Client: An arginine stands out on the helix at this site, with a methionine right beside it. What does the starting minibinder do there?

The target is a DUF779 domain-containing protein from unclassified Caudoviricetes: MTSNVTIEDRYRSALTEVRMNSDVLVFDNYPSCCGSCAGSEIEHENPDADYVYFINTQGRGLMFKDGEPYHFEDPEDMEPERPATNVYFSHSTLKAAGILRDAFVKFGLTVEWNGSDVKCVTLKF

The starting binder has 92 residues: SSESSLSGLSEEAVKEMIEIIKEMALKNPDFREELKNLAKGEPAKNPKGREAFKEAVKEISERTGVPKIIVLANMEELAIIVVEELEEEEEQ

Structure prediction before any mutation:
């Protein structure tokens, strides 16, 4: 890997790896007003699927500027409001969480996850 | 006016990558199907397409000199572009 690779490059590569090398559905920046609503919508539309997600509202959305991660407040008018330090991915199954964690690690990102169905996979910046 | 999701890539390199991906998609229907899935943000569904995608990233990197991780990081945006171009050609 080269020294010129940005955090954005690592993140996008990891998600593409999950999408193209597994059956896990990835819903990053999912447009919903709350995490519970998002989970219900995704489950309804994708019964029995392995998936991971985080919402793009409540200051949880992720964007990049010059390869660096930021949160934004308004999905309709995205501005880099503050540096992102954590992104919390919800998951449908242990399999989905593990695949996501392994992809982040493969591409050199820091991730915390305790192996639990109830704790998010936490991407740290 | 640079495209932030294609950052660090010259306009010439992007054009070359698009042509390579388009060539591969026209030759391999399984790869083309998986590009359509990637353009929608959906997982790969076809093992042959998954293998063709891995080979495509490798070949793009070799032909352009762009590191594989940077090629891979841009593949979703490139897939959107190529799929749109191929669909336009089919309508003509």
């Amino acid at each position: 890997m080269t020294s010129n690779v940005t955090i954005e490059d690592r993140y996008r590569s990891a998600l593409t790896e999950v999408r193209m090398n597994s059956d896990v559905l990835v819903f990053d920046n999912y447009p919903s007003c709350c995490g519970s609503c998002a989970g219900s919508e995704i489950e309804h539309e994708n019964p029995d699927a392995d998936y991971v997600y985080f919402i793009n509202t409540q200051g949880r959305g992720l964007m990049f500027k010059d390869g660096e991660p930021y949160h934004f407040e308004d999905p309709e008018d995205m501005e880099p409001e503050r540096p992102a330090t954590n992104v919390y991915f919800s998951h449908s199954t242990l399999k989905a969480a593990g695949i996501l964690r392994d992809a982040f690690v493969k591409f050199g990102l820091t991730v915390e996850w305790n192996g639990s169905d109830v704790k998010c996979v936490t991407l740290k910046f | 006016s640079s495209e932030s999701s294609l950052s660090g890539l010259s306009e010439e390199a992007v054009k070359e990558m698009i042509e390579i991906i388009k060539e591969m998609a026209l030759k391999n229907p399984d790869f083309r199907e998986e590009l359509k899935n990637l353009a929608k943000g959906e997982p790969a569904k076809n093992p042959k397409g998954r293998e063709a995608f891995k080979e495509a990233v490798k070949e793009i990197s070799e032909r352009t000199g762009v590191p594989k991780i940077i090629v891979l990081a841009n593949m979703e945006e490139l897939a959107i572009i190529v799929v749109e171009e191929l669909e336009e050609e089919e309508e003509q």

Consultant: Every structure and binding effect here is a model prediction, not an experimental finding. That arginine, target R19, forms a salt bridge with binder E76 and hydrogen bonds with the backbone of binder G41 and A44. Binder L38 and F53 rest against target T16 and M20, while binder I69 and L72 reach target F107.

Client: Verdict on P43E+E76D?

Consultant: Predicted to be detrimental, so the start remains the running best. In a binder loop, E43 lies against target L25 as proline does. On helix 4, the shorter D76 pairs with target R12 instead of R19, and binder A73 gains a backbone hydrogen bond to R12. Giving up the R19 bridge may be the cost, but neither change is tested alone.

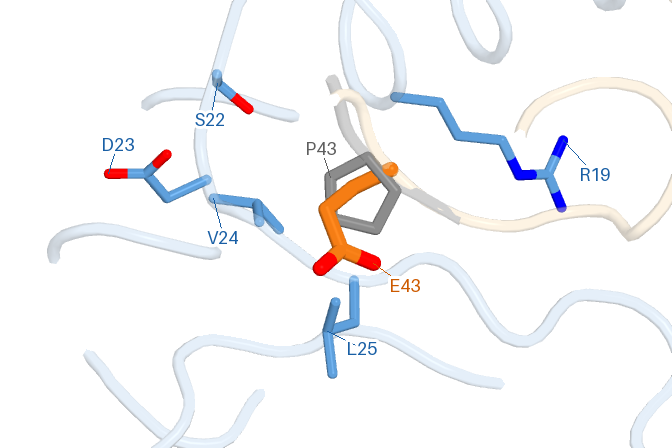
P43E near target R19, S22, D23, V24 and L25, with the old side chain gray, the new one orange and target residues blue. Dashes in these pictures mark polar contacts in a single prediction; the discussion ignores those that don't recur across predictions.

Client: Does the P43N+I69V variant hold on to the target more tightly?

Consultant: The predictions say yes, and it becomes the running best. N43 trades proline's contact with target L25 for packing against R19 and hydrogen bonds to the target backbone at R19, S22 and V24. On helix 4, V69 keeps isoleucine's contacts with target V5, S13 and F107. Binder R50 also gains contact with target M20. An amide can both donate and accept hydrogen bonds, which plausibly suits exposed backbone, though the credit belongs to the pair.

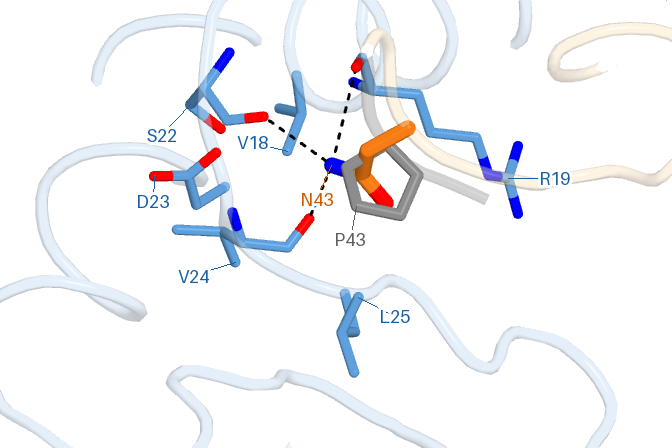
P43N beside target V18, R19 and S22 through L25.

Client: Does V69Y reduce how well the binder holds on?

Consultant: Yes, the predicted hold is greatly reduced, so valine stays. Tyrosine keeps target S13 and F107 but touches T2 in place of V5. The binder shifts, and its N43 exchanges its bonds to the target backbone at R19, S22 and V24 for one at V26. The ring is probably too bulky for a spot that accommodates valine or isoleucine.

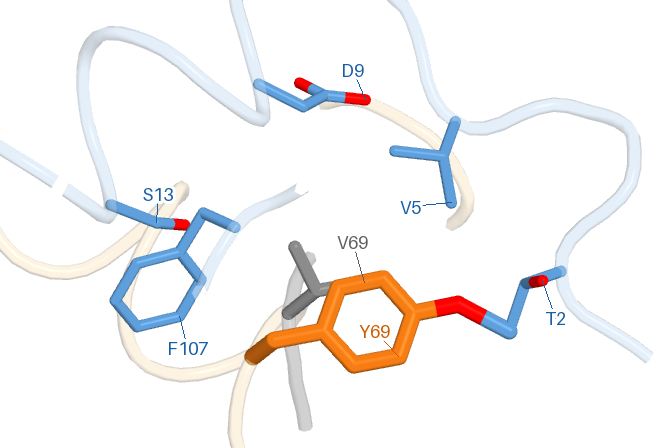
V69Y with target T2, V5, D9, S13 and F107.

Client: How's binding affected by E19R+G41K?

Consultant: Positively, in the model, and both changes carry forward. The binder's own position 19, on helix 1, makes no lasting target contact with either residue. In the loop, K41 keeps glycine's backbone bond to target R19, packs against that arginine and adds a salt bridge to target D28. These gains may outweigh having like charges close together, although K41 is not tested alone.

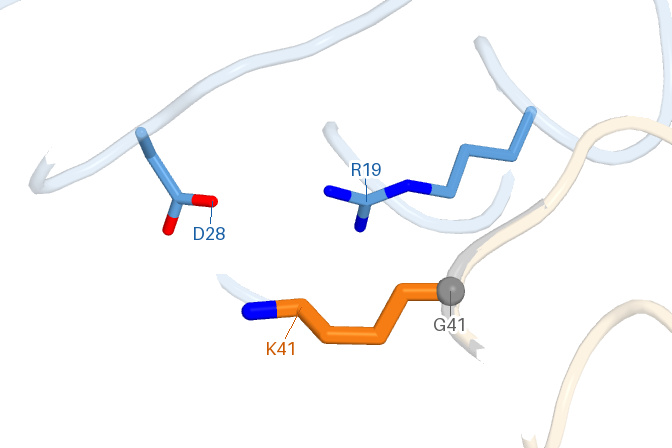
G41K with target R19 and D28.

Client: Verdict on E42T+L72I?

Consultant: Strongly detrimental, by prediction, and neither is kept. Binder loop position 42 only grazes target R19 and M20 either way, and I72 on helix 4 meets target S13, T16 and F107 just as leucine does. The contacts don't explain the drop.

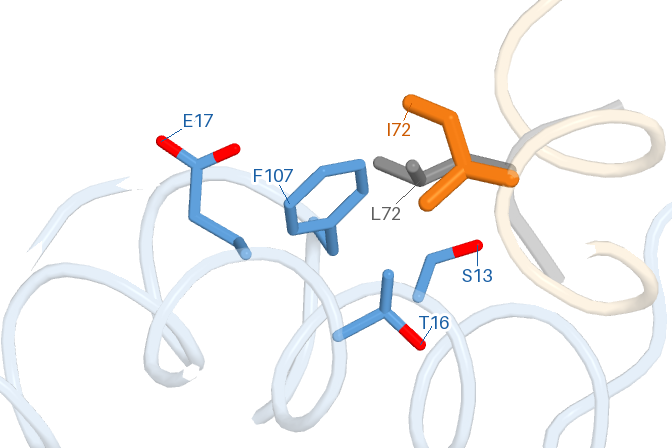
L72I among target S13, T16, E17 and F107.

Client: Does the G8S variant grip the target more tightly?

Consultant: Seemingly not; its computed grip stays similar. Neither residue at this binder loop position engages the target steadily, and the running best keeps glycine.

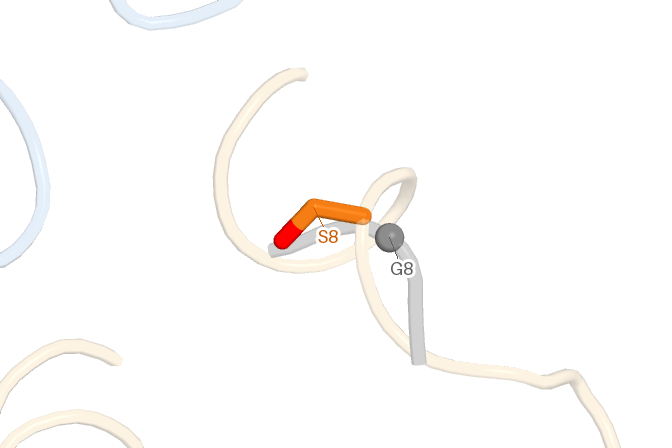
G8S, with no target residue close enough to draw.

Client: Does A44Y weaken the binder's hold?

Consultant: Yes, the modelled hold is much weaker, so alanine stays. In the binder loop, A44 nestles against target M20 and shares a backbone-to-backbone hydrogen bond with target R19. Tyrosine loses both, while binder E34 comes to rest on M20. A small side chain likely lets the backbones approach closely enough to bond.

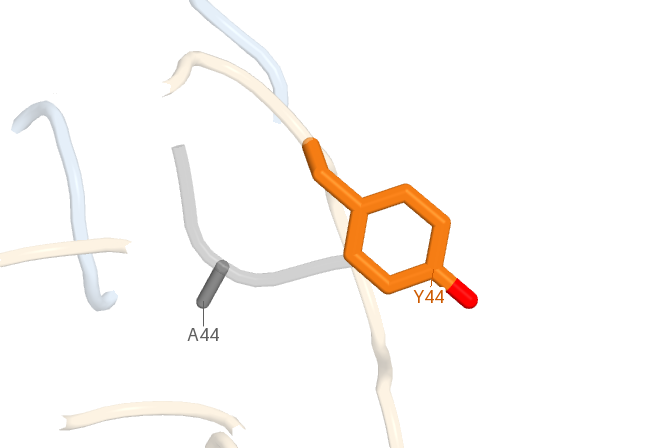
A44Y, with the old binder laid onto the new pose and no target residue near enough to draw.

Client: How's binding affected by G65A?

Consultant: It isn't, really, as predicted. This binder loop position has no persistent target contact with or without the added methyl group. The running best is unchanged.

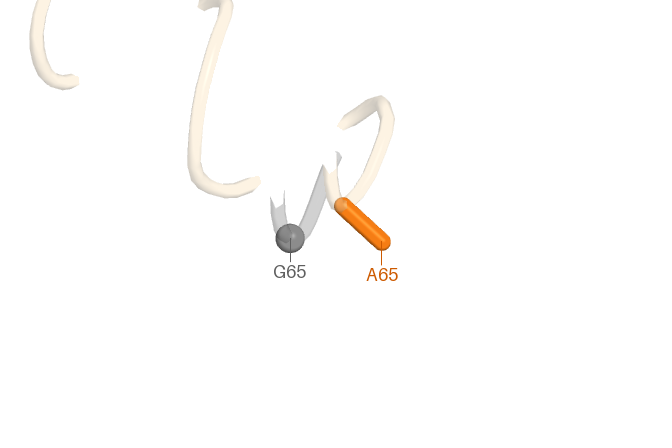
G65A, with no target residue within drawing distance.

Client: Verdict on R50F?

Consultant: Expected to be highly detrimental, and it is dropped. From binder helix 3, R50 lies along target M20, N21 and S22, hydrogen bonds to the S22 backbone and forms a salt bridge with D23. Phenylalanine retains only the packing on M20 and N21. Its ring has neither a charge nor a hydrogen bond donor, which probably matters against this polar loop.

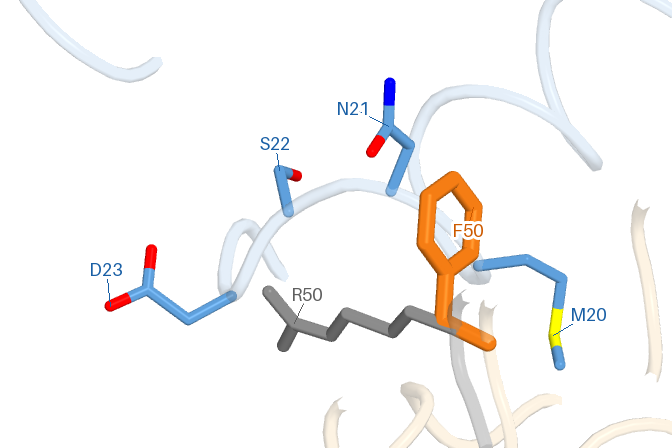
R50F facing target M20, N21, S22 and D23.

Client: Does the N43Y variant hold on more tightly?

Consultant: Seemingly not; its predicted grip loosens sharply, so asparagine stays. Tyrosine leans on target D23 and L25 but gives up the bonds to the target backbone at R19, S22 and V24. Binder R50 loses its bond to S22 too. This suggests that a compact polar group serves here better than a large ring.

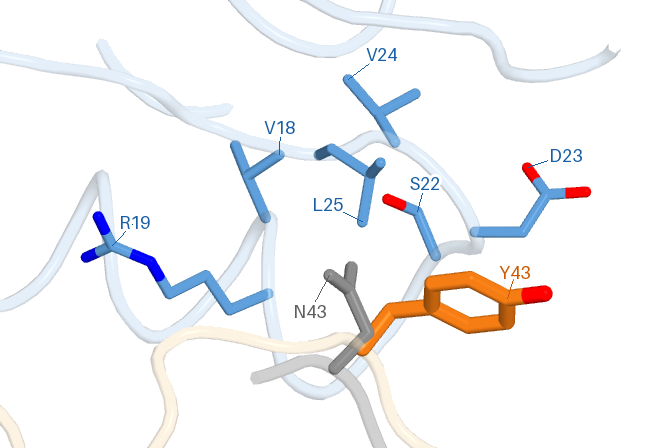
N43Y beside target V18, R19 and S22 through L25.

Client: Does R50K reduce the binder's hold on the target?

Consultant: Yes, the computed hold is reduced, and arginine remains. Lysine keeps the positive charge, yet merely brushes target M20, without the S22 bond or the D23 bridge. Charge alone seems insufficient; arginine's longer reach and flat, donor-rich tip may be what fits.

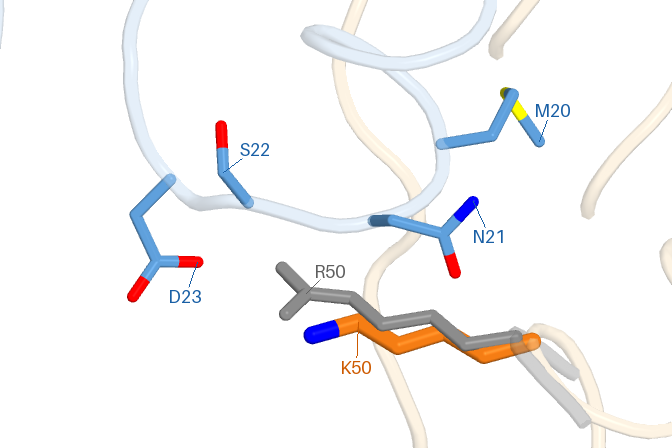
R50K with target M20 through D23.

Client: How's binding affected by R50T?

Consultant: Negatively, according to the predictions, so the running best stands. Threonine makes a hydrogen bond to the backbone of target M20, but appears too short to reach S22 and D23. Like phenylalanine and lysine, it loses arginine's polar links to that loop.

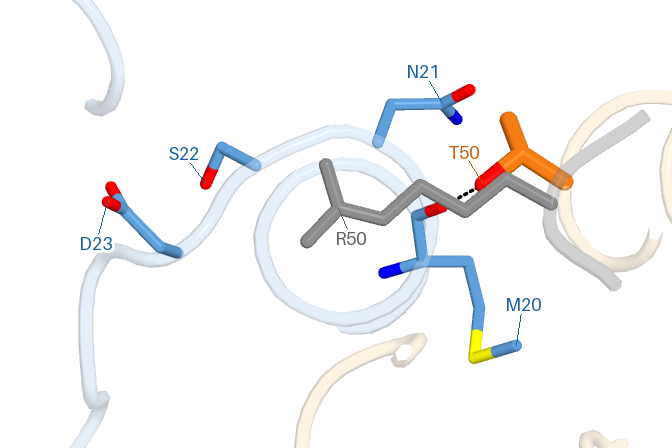
R50T near target M20, N21, S22 and D23.

Client: Verdict on L38Y+F53M?

Consultant: Detrimental in the model, and neither carries forward. Binder L38 on helix 2 and F53 on helix 3 each cover target T16 and M20. Y38 touches T16 and R19 instead, and M53 keeps only M20. The binder also repositions, with its K41 no longer packing on target R19 and its N43 bonding to the target backbone at V26 rather than R19. Disturbed nonpolar packing around M20 is a plausible cause, but the changes can't be judged separately.

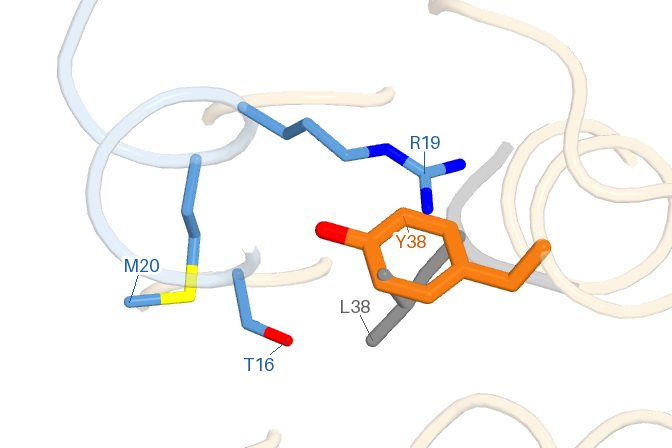
L38Y with target T16, R19 and M20.

Client: Does the I70H variant hold the target more firmly?

Consultant: Seemingly not; its modelled grip loosens, so isoleucine stays. On helix 4, histidine keeps the contact with target V5 and adds a hydrogen bond to target D9, but binder V69 loses touch with target F107. The new polar bond may not repay that lost nonpolar packing.

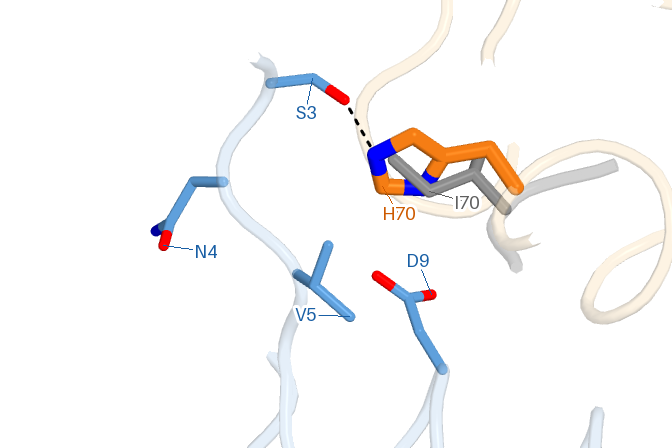
I70H near target S3, N4, V5 and D9.

Client: Does E34A reduce how well the binder holds on?

Consultant: No, the predicted hold becomes firmer, and this variant is the new running best. On helix 2, both glutamate and alanine only skim target M20, so the contacts offer no clear explanation. Alanine may steady the helix, or removing a charge near methionine may help.

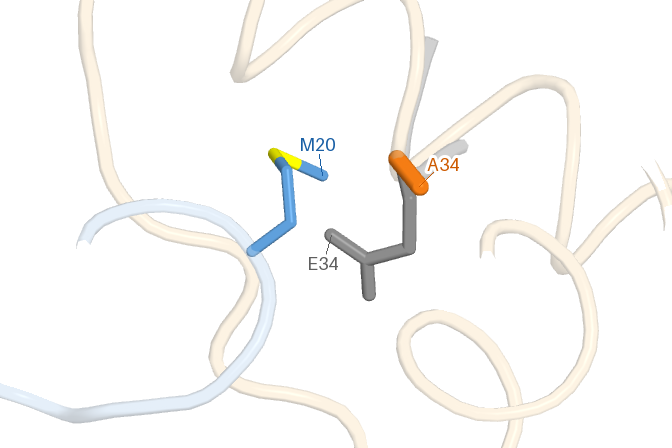
E34A beside target M20.

Client: How's binding affected by N43M+A73H?

Consultant: Very negatively, by prediction, and the model cannot place this binder reliably, so its contacts are unknown. Neither change is kept. In the running best, N43 bonds to the target backbone, while A73 on helix 4 sits against target D9 and makes a backbone hydrogen bond to target S13. Methionine lacks the amide and histidine could crowd the target helix, but either or both might be responsible.

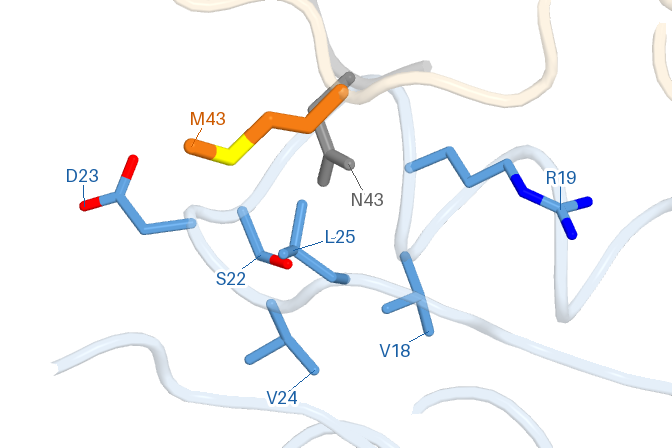
N43M with target V18, R19 and S22 through L25.

Client: Which design is best overall?

Consultant: The one carrying E19R+E34A+G41K+P43N+I69V. It is predicted to bind far better than the start, and its interface is modelled with confidence.

Its sequence is: SSESSLSGLSEEAVKEMIRIIKEMALKNPDFREALKNLAKKENAKNPKGREAFKEAVKEISERTGVPKVIVLANMEELAIIVVEELEEEEEQ

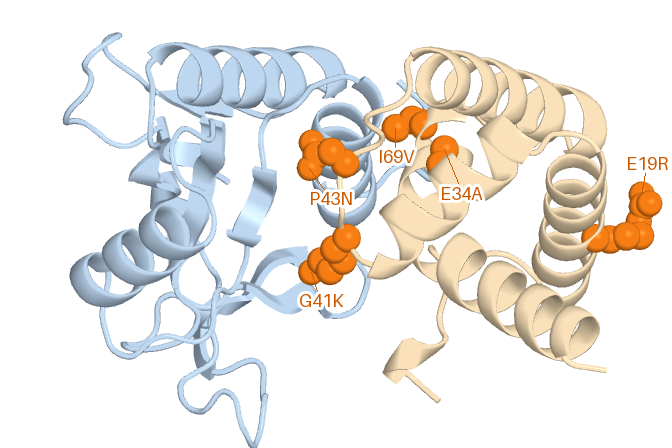
The whole final complex, with the target pale blue, the binder pale orange and side chains that differ from the start as orange spheres.

Client: What does this target want from a binder?

Consultant: The predictions favor a binder loop fitted closely around target R19: asparagine at 43 to bond with the target backbone, and a small alanine at 44. Lysine at binder 41 reaching target D28, and glutamate at binder 76 pairing with R19, also belong to the favored design, though the evidence for each comes from paired changes. At binder 50, they favor arginine for target S22 and D23.

Nonpolar side chains carry much of the rest: binder L38 and F53 over target T16 and M20, and binder V69, I70 and L72 across target V5 and F107, with A73 close against the target helix. At the rim, alanine is preferred to glutamate at binder 34.

The predictions argue against tyrosine at binder 43, 44 or 69, and against replacing R50, even with lysine. They also suggest caution over any new hydrogen bond that comes at the expense of existing packing.